Mutational analysis of a minibinder against dihydrofolate reductase

The chosen site on dihydrofolate reductase from Gammaproteobacteria posed a problem of mixed chemistry. Its helices and loops set hydrophobic side chains and exposed backbone among acidic and basic residues, so a binder had to cover nonpolar surface while accommodating both kinds of charge. All structures and changes in binding reported here were computed, not measured.

Target sequence: MMISIIVAAAENNVIGQQGELPWHLPEDLKRFRSITMGKPIVMGRLTHESIGKALPGRRNIVISRQPGYAAAGCEVVPSPQAALDAAAGEDEVMIIGGGRIYEQMLPMTDRIYLTRVRSQPQGDAFFPALNETDWELLESEDFPAGPNRPLGFSVDTLQRSTD

Starting binder sequence: MTREEMIKEIEELLNSDEMFYDLYAMPYFLRLKKAIEANDEEKLREILEALRAKYEEFKKENQ

The two are predicted to dock like this:
């Protein structure tokens, strides 16, 4: 099973501020849906609560240590390992955040779909810094700023190095 | 529009179509929750206007 992270992070690694994205990137939301559709998605409780409902067409797996926590339309599991066990038998599992979940699951991740947003916003949630020797760039696509795109971004596919 | 009328229409837009929510409206759920908690009618109006505009974009692109 491929274990993948999908994330949009600013140049300073900010991914959020008080549960909100500090940018508006509709093209990135379309890409997020396209990449995750039909796959199990793994998230922390706070990310689920920010989204507000189970995302359609995907198995929603929510990590929470709270006893009795329930999320409608979701599978609730107590740990990152339990989330991977729940997704066993799938071709790819998508880790969608937040910051603590990214930190906990990065060591077991095979691939990262990284949107790098050309901005340095203030934020309280972060994507962990990547060790360049651990990751190989497979693909990169650039979306420059313009009249209909106030913030430029790139979309990178990173694969864990097998050294 | 009253506060209650704005909240009702925002909620109707957020629940109108699963694809609209997934592609356009999802970031507005938390913003709505915060605006209600703060009793911030100006923020509610901003959310409503943004969602109306995005819903029209969604209709054009997905019909």
């Amino acid at each position: 099973m491929m274990i993948s992270i999908i994330v949009a992070a600013a140049e300073n690694n900010v991914i959020g501020q008080q549960g909100e994205l500090p940018w508006h990137l509709p093209e990135d939301l379309k890409r997020f849906r396209s990449i995750t559709m039909g796959k199990p998605i793994v998230m922390g409780r706070l990310t689920h609560e920010s989204i507000g409902k189970a995302l359609p067409g995907r198995r929603n797996i929510v990590i929470s240590r709270q006893p009795g926590y329930a999320a409608a339309g979701c599978e609730v599991v107590p740990s990152p390992q339990a989330a991977l066990d729940a997704a066993a038998g799938e071709d790819e599992v998508m880790i969608i955040g937040g910051g603590r979940i990214y930190e906990q699951m990065l060591p077991m991740t095979d691939r990262i779909y990284l949107t790098r947003v050309r901005s340095q916003p203030q934020g309280d949630a972060f994507f962990p810094a990547l060790n360049e020797t651990d990751w190989e760039l497979l693909e990169s696509e650039d979306f420059p700023a313009g009249p209909n795109r106030p913030l430029g971004f790139s979309v990178d596919t990173l694969q864990r190095s097998t050294d | 529009m009253t506060r209650e009328e704005m909240i009702k229409e925002i909620e109707e837009l957020l629940n109108s179509d699963e694809m609209f929510y997934d592609l356009y409206a999802m970031p507005y759920f938390l913003r709505l929750k915060k605006a209600i908690e703060a009793n911030d009618e100006e923020k509610l109006r901003e959310i409503l206007e943004a969602l109306r505009a995005k819903y029209e974009e969604f209709k054009k692109e997905n019909q």

The 63-residue binder met the target mainly through its second helix. Each trial mutated the best design so far, the incumbent, and was compared with it.

1. The Asp22 to Lys mutant looked like a large step backward in predicted binding. Asp22, on the second helix, had formed salt bridges with target Arg33 and Arg58, whereas the mutant could not be placed reliably. The charge reversal probably replaced attraction to these arginines with repulsion.

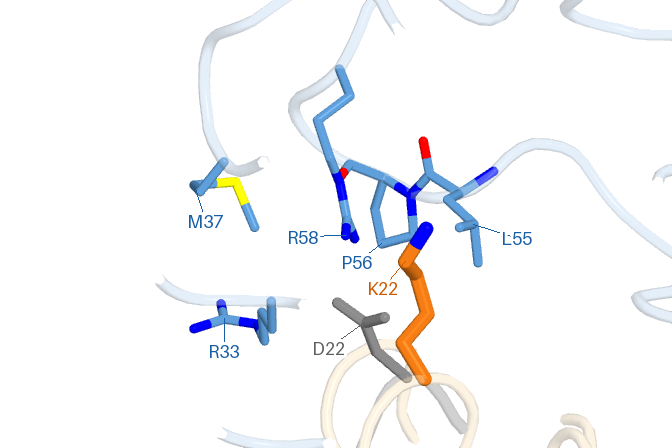
Asp22 to Lys, laid onto the earlier pose near target Arg33 and Arg58, with the old side chain gray, the new one orange and target residues blue. The close-ups each come from a single predicted structure, whose polar contacts are dashed; only those that persist from model to model count as bonds in the text.

2. With Pro27 to Lys introduced, predicted affinity fell sharply. Pro27, also on the second helix, had rested against target Leu29, and the variant had no dependable pose. A charged amine may have been poorly accommodated beside this hydrophobic residue.

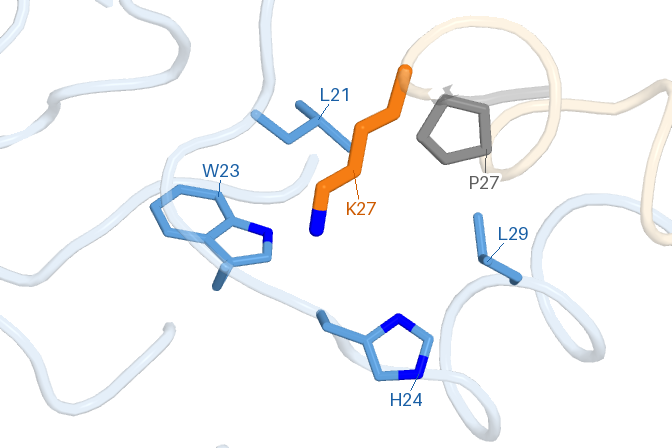
Pro27 to Lys, with target Leu21, Trp23, His24 and Leu29.

3. By the model's reckoning, the Ile36 to Lys variant bound about as well as the incumbent. Neither side chain at this second-helix position made a persistent contact with the target, which plausibly explained the tolerance. The mutation was not kept.

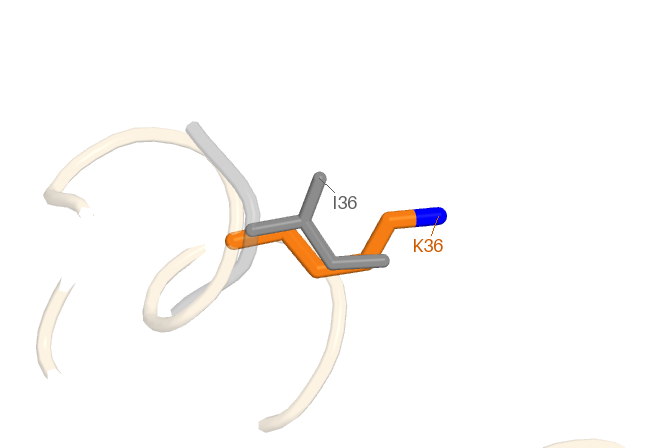
Ile36 to Lys, with no target residue near enough to be drawn.

4. The binder was changed by Lys34 to Tyr, and predicted binding was impaired. From the second helix, Lys34 had hydrogen-bonded to the backbone of target Gln18 and formed a salt bridge with target Glu20. The variant's pose was uncertain, but a neutral aromatic ring could not have reproduced the charge pairing.

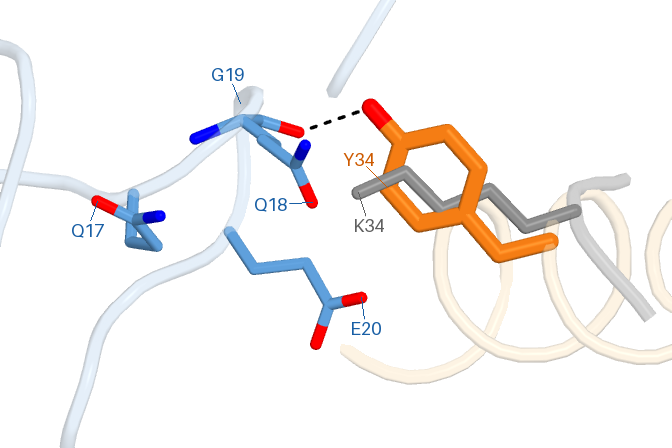
Lys34 to Tyr, with target Gln18, Gly19 and Glu20.

5. The Lys54 to Asp mutant looked like an improvement in modelled binding and became the incumbent. On the third helix, Lys54 had both lain against target His24 and hydrogen-bonded to it; Asp54 kept only the hydrogen bond. A short carboxylate may have met the imidazole more favorably than a long, flexible amine, although the contacts alone did not explain the gain.

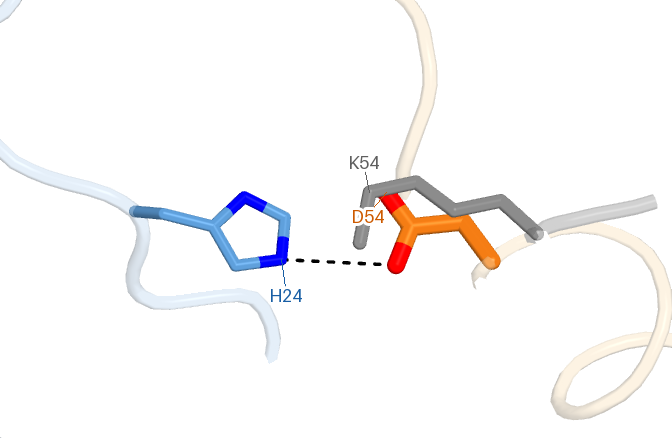
Lys54 to Asp, with target His24.

6. With Leu30 to Met introduced, predicted affinity rose, and the mutation was carried forward. Both side chains reached from the second helix to target Gly19, Glu20 and Ser50. Hydrogen bonds were also gained from binder Asn15 to target Lys53 and from binder Lys34 to target Gln18. Unbranched methionine perhaps fitted the same surface more easily, letting the binder settle.

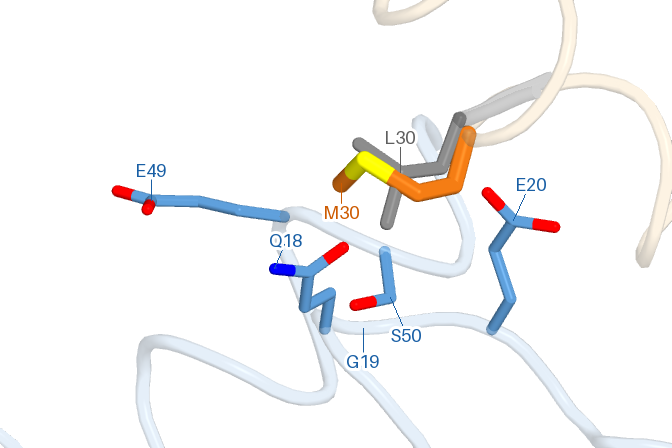
Leu30 to Met, with target Gly19, Glu20 and Ser50.

7. The variant combining Leu14 to Val and Tyr24 to Phe was computed to bind more weakly than the incumbent. Leu14, on the first helix, had grazed target Lys53, a contact that valine lacked. On the second helix, Phe24 lay against target Pro26 but had no hydroxyl for the tyrosine's hydrogen bond to target Lys30. The hydrogen bonds gained in trial 6 also disappeared. Neither mutation could be blamed individually.

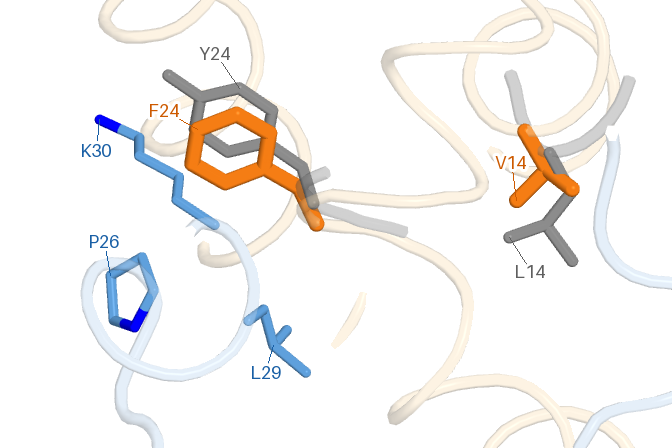
Tyr24 to Phe and Leu14 to Val, with target Pro26, Leu29 and Lys30.

8. The binder was changed by Tyr24 to Gln and Tyr28 to Gln, and severe impairment of binding was predicted. Tyr24 had hydrogen-bonded to target Lys30, while Tyr28, a helical turn away, had only brushed target His24. No reliable pose emerged. Removing both rings may have weakened the interface or the binder's own packing, but their contributions were not separated.

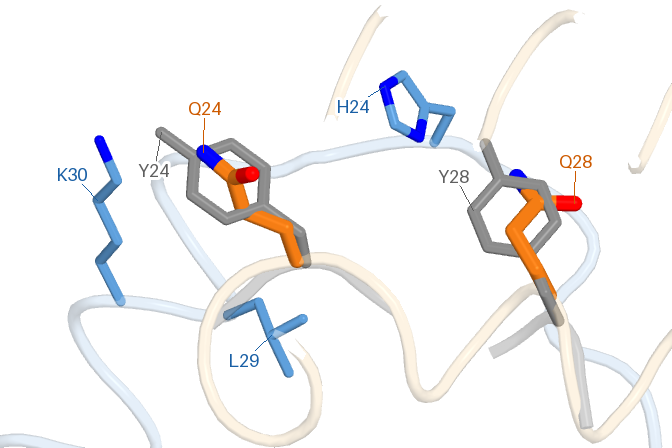
Tyr24 to Gln and Tyr28 to Gln, with target His24, Leu29 and Lys30.

9. The Arg31 to Lys mutant looked essentially unchanged in predicted binding and was not adopted. At this second-helix position, lysine preserved the salt bridge with target Glu20 but lost arginine's hydrogen bond to the backbone of target Leu21. Binder Lys34 also lost its hydrogen bond to target Gln18. The positive charge seemed to matter more than the group carrying it.

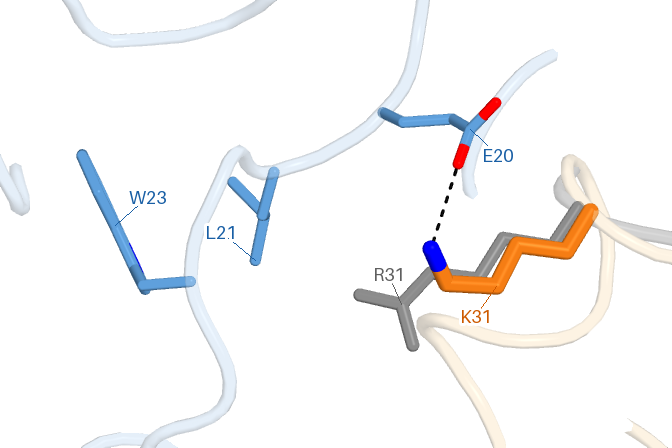
Arg31 to Lys, with target Glu20, Leu21 and Trp23.

10. With Tyr28 to Leu introduced, modelled affinity fell. The marginal contact with target His24 vanished, as did the hydrogen bonds from binder Asn15 to target Lys53 and from binder Lys34 to target Gln18. Because these lay elsewhere in the interface, the ring may have helped indirectly, by steadying the binder's position.

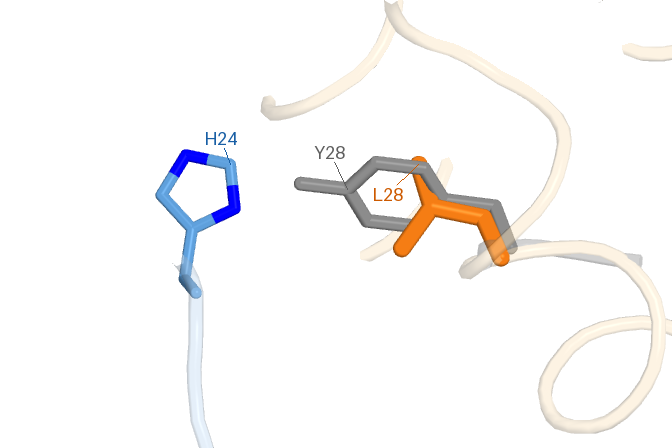
Tyr28 to Leu, with target His24.

11. By the model's reckoning, the variant with Tyr24 to Trp and Asp54 to Gln bound far more weakly than the incumbent. Tyr24 had hydrogen-bonded to target Lys30, and Asp54 had been in light contact with target His24. The variant could not be positioned with confidence, and the bulkier ring, the longer neutral amide or both could have been responsible.

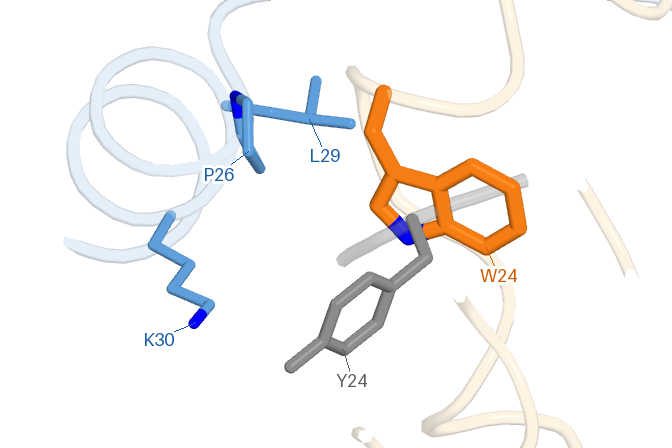
Tyr24 to Trp, laid onto the earlier pose near target Pro26, Leu29 and Lys30.

12. The binder was changed by Tyr21 to Gln, and a large loss of binding was predicted. Tyr21, on the second helix, had hydrogen-bonded to the backbone of target Ile51 and leaned on target Lys53. The variant found no dependable pose. Glutamine can form hydrogen bonds, but it presumably lacked the ring's reach and flat packing surface.

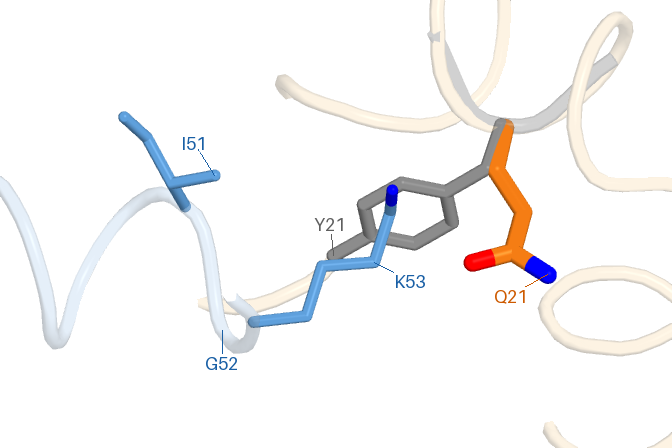
Tyr21 to Gln, with target Ile51, Gly52 and Lys53.

13. The Asp54 to Glu mutant looked like a major setback in computed binding. Asp54 had only grazed target His24 in the incumbent, yet adding a methylene left the pose unresolved. The contacts did not account for so large an effect, but negative charge alone was evidently insufficient.

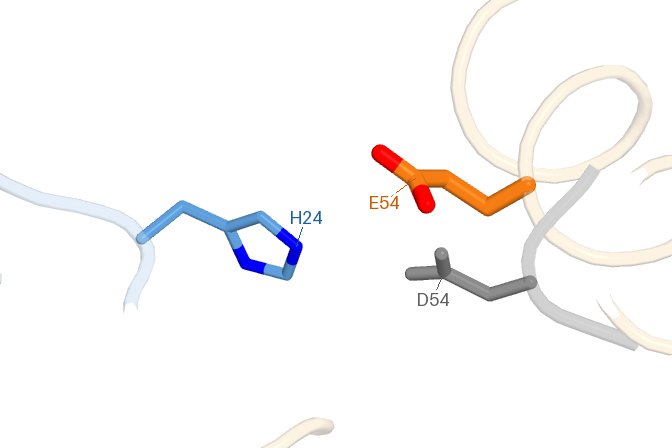
Asp54 to Glu, with target His24.

14. With Glu61 to Ser introduced, predicted affinity held steady, and the incumbent was retained. Glu61, on the third helix near the chain's end, had formed a salt bridge with target Lys30, whereas serine made no lasting contact. This peripheral ion pair probably contributed little, as is common for those exposed to water.

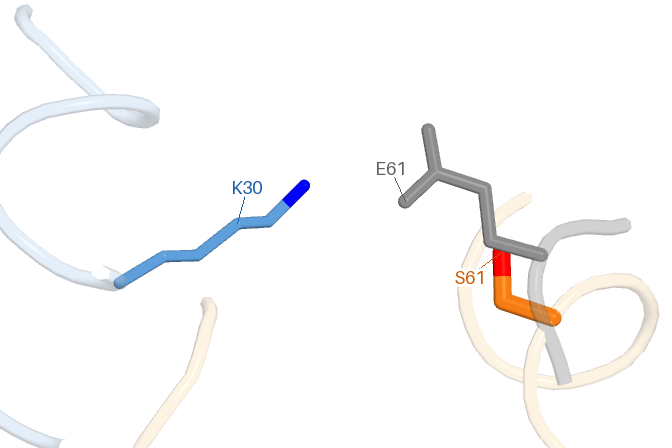
Glu61 to Ser, with target Lys30.

15. The variant combining Pro27 to Gln and Arg31 to Lys was computed to bind far more strongly and became the incumbent. Whereas proline had touched target Leu29, Gln27 hydrogen-bonded to the backbone of target Trp23 and lay against target His24. Lys31 kept the salt bridge with target Glu20. Binder Tyr24 gained packing against target Pro26 and Leu29, and binder Met19 against target Arg33, although binder Met26 lost contact with target Leu55. Since Arg31 to Lys alone had been neutral, Gln27 probably drove the gain. Its uncharged amide could satisfy the target's backbone without the charge that lysine had brought in trial 2.

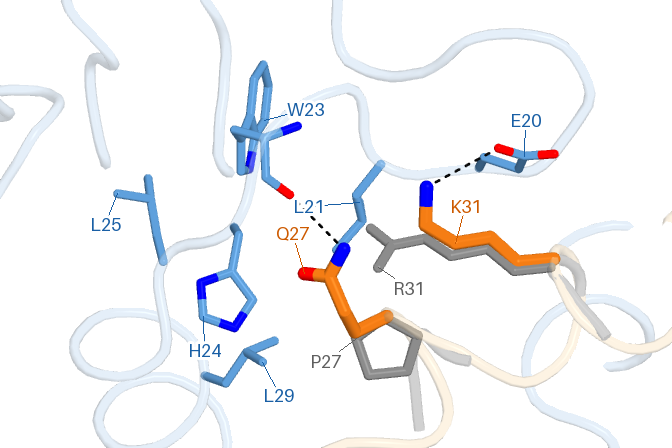
Pro27 to Gln and Arg31 to Lys, with target Glu20, Trp23, His24 and Leu29.

16. The binder was changed by Asp54 to Val, and predicted binding was greatly impaired. In the new incumbent, Asp54 had both touched and hydrogen-bonded to target His24. The variant's placement was unreliable, and a branched, nonpolar side chain could not have supplied that hydrogen bond.

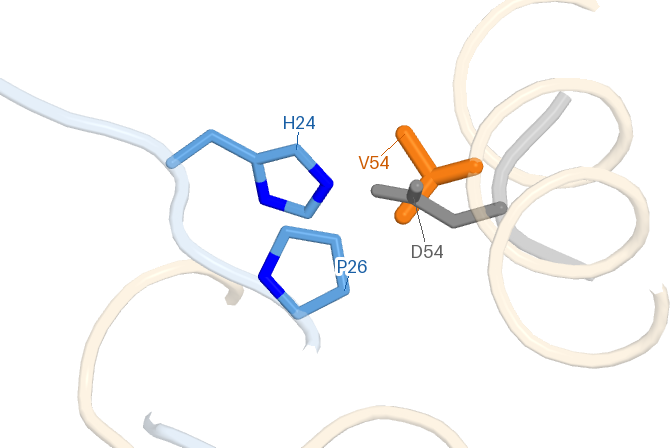
Asp54 to Val, with target His24 and Pro26.

17. The mutant carrying Lys31 to His and Glu61 to Asp looked like a large step backward in predicted binding. Lys31 had paired with target Glu20 and Glu61 with target Lys30, and no trustworthy pose was obtained. The shorter, mostly uncharged histidine was the likelier cause, given that serine had been tolerated at position 61, but neither mutation was tested alone.

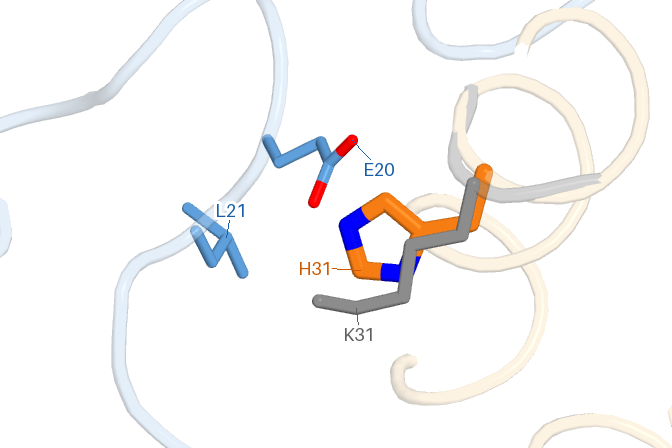
Lys31 to His, laid onto the earlier pose near target Glu20 and Leu21.

The best design was that of trial 15, carrying Pro27 to Gln, Leu30 to Met, Arg31 to Lys and Lys54 to Asp. It was predicted to bind far better than the starting design, with a confidently modelled interface.

Final binder sequence: MTREEMIKEIEELLNSDEMFYDLYAMQYFMKLKKAIEANDEEKLREILEALRADYEEFKKENQ

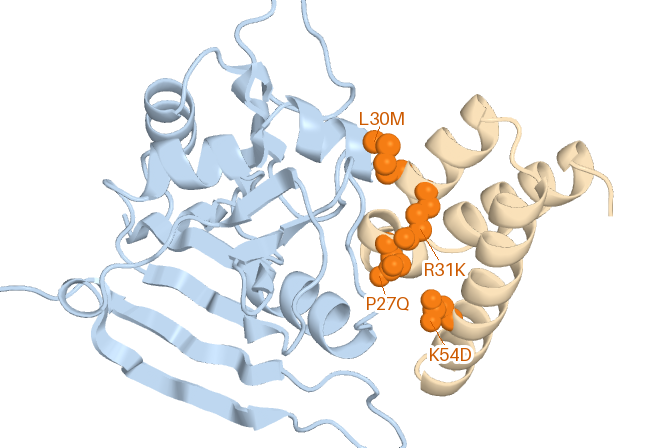
The final complex, with the target pale blue, the binder pale orange and the side chains that differ from the start as orange spheres.

Overall, the predictions favored a second helix that matched the target's charges: Asp22 facing target Arg33 and Arg58, and lysine or arginine at 31, together with Lys34, facing target Glu20. They favored Tyr21 and Gln27 for hydrogen bonds to the backbone of target Ile51 and Trp23, and flexible Met30 against target Gly19, Glu20 and Ser50. Binder Met26 and Phe29 covered target Ile51 but were never varied. Tyrosine was preferred at binder position 28 and apparently at 24, although the latter was changed only in combination. On the third helix, the predictions favored Asp54 opposite target His24, while Glu61 was dispensable, as was Ile36 on the second. They argued against lysine at binder positions 22 and 27, loss of the ring at 21 or 28, tyrosine at 34, and glutamate or valine at 54.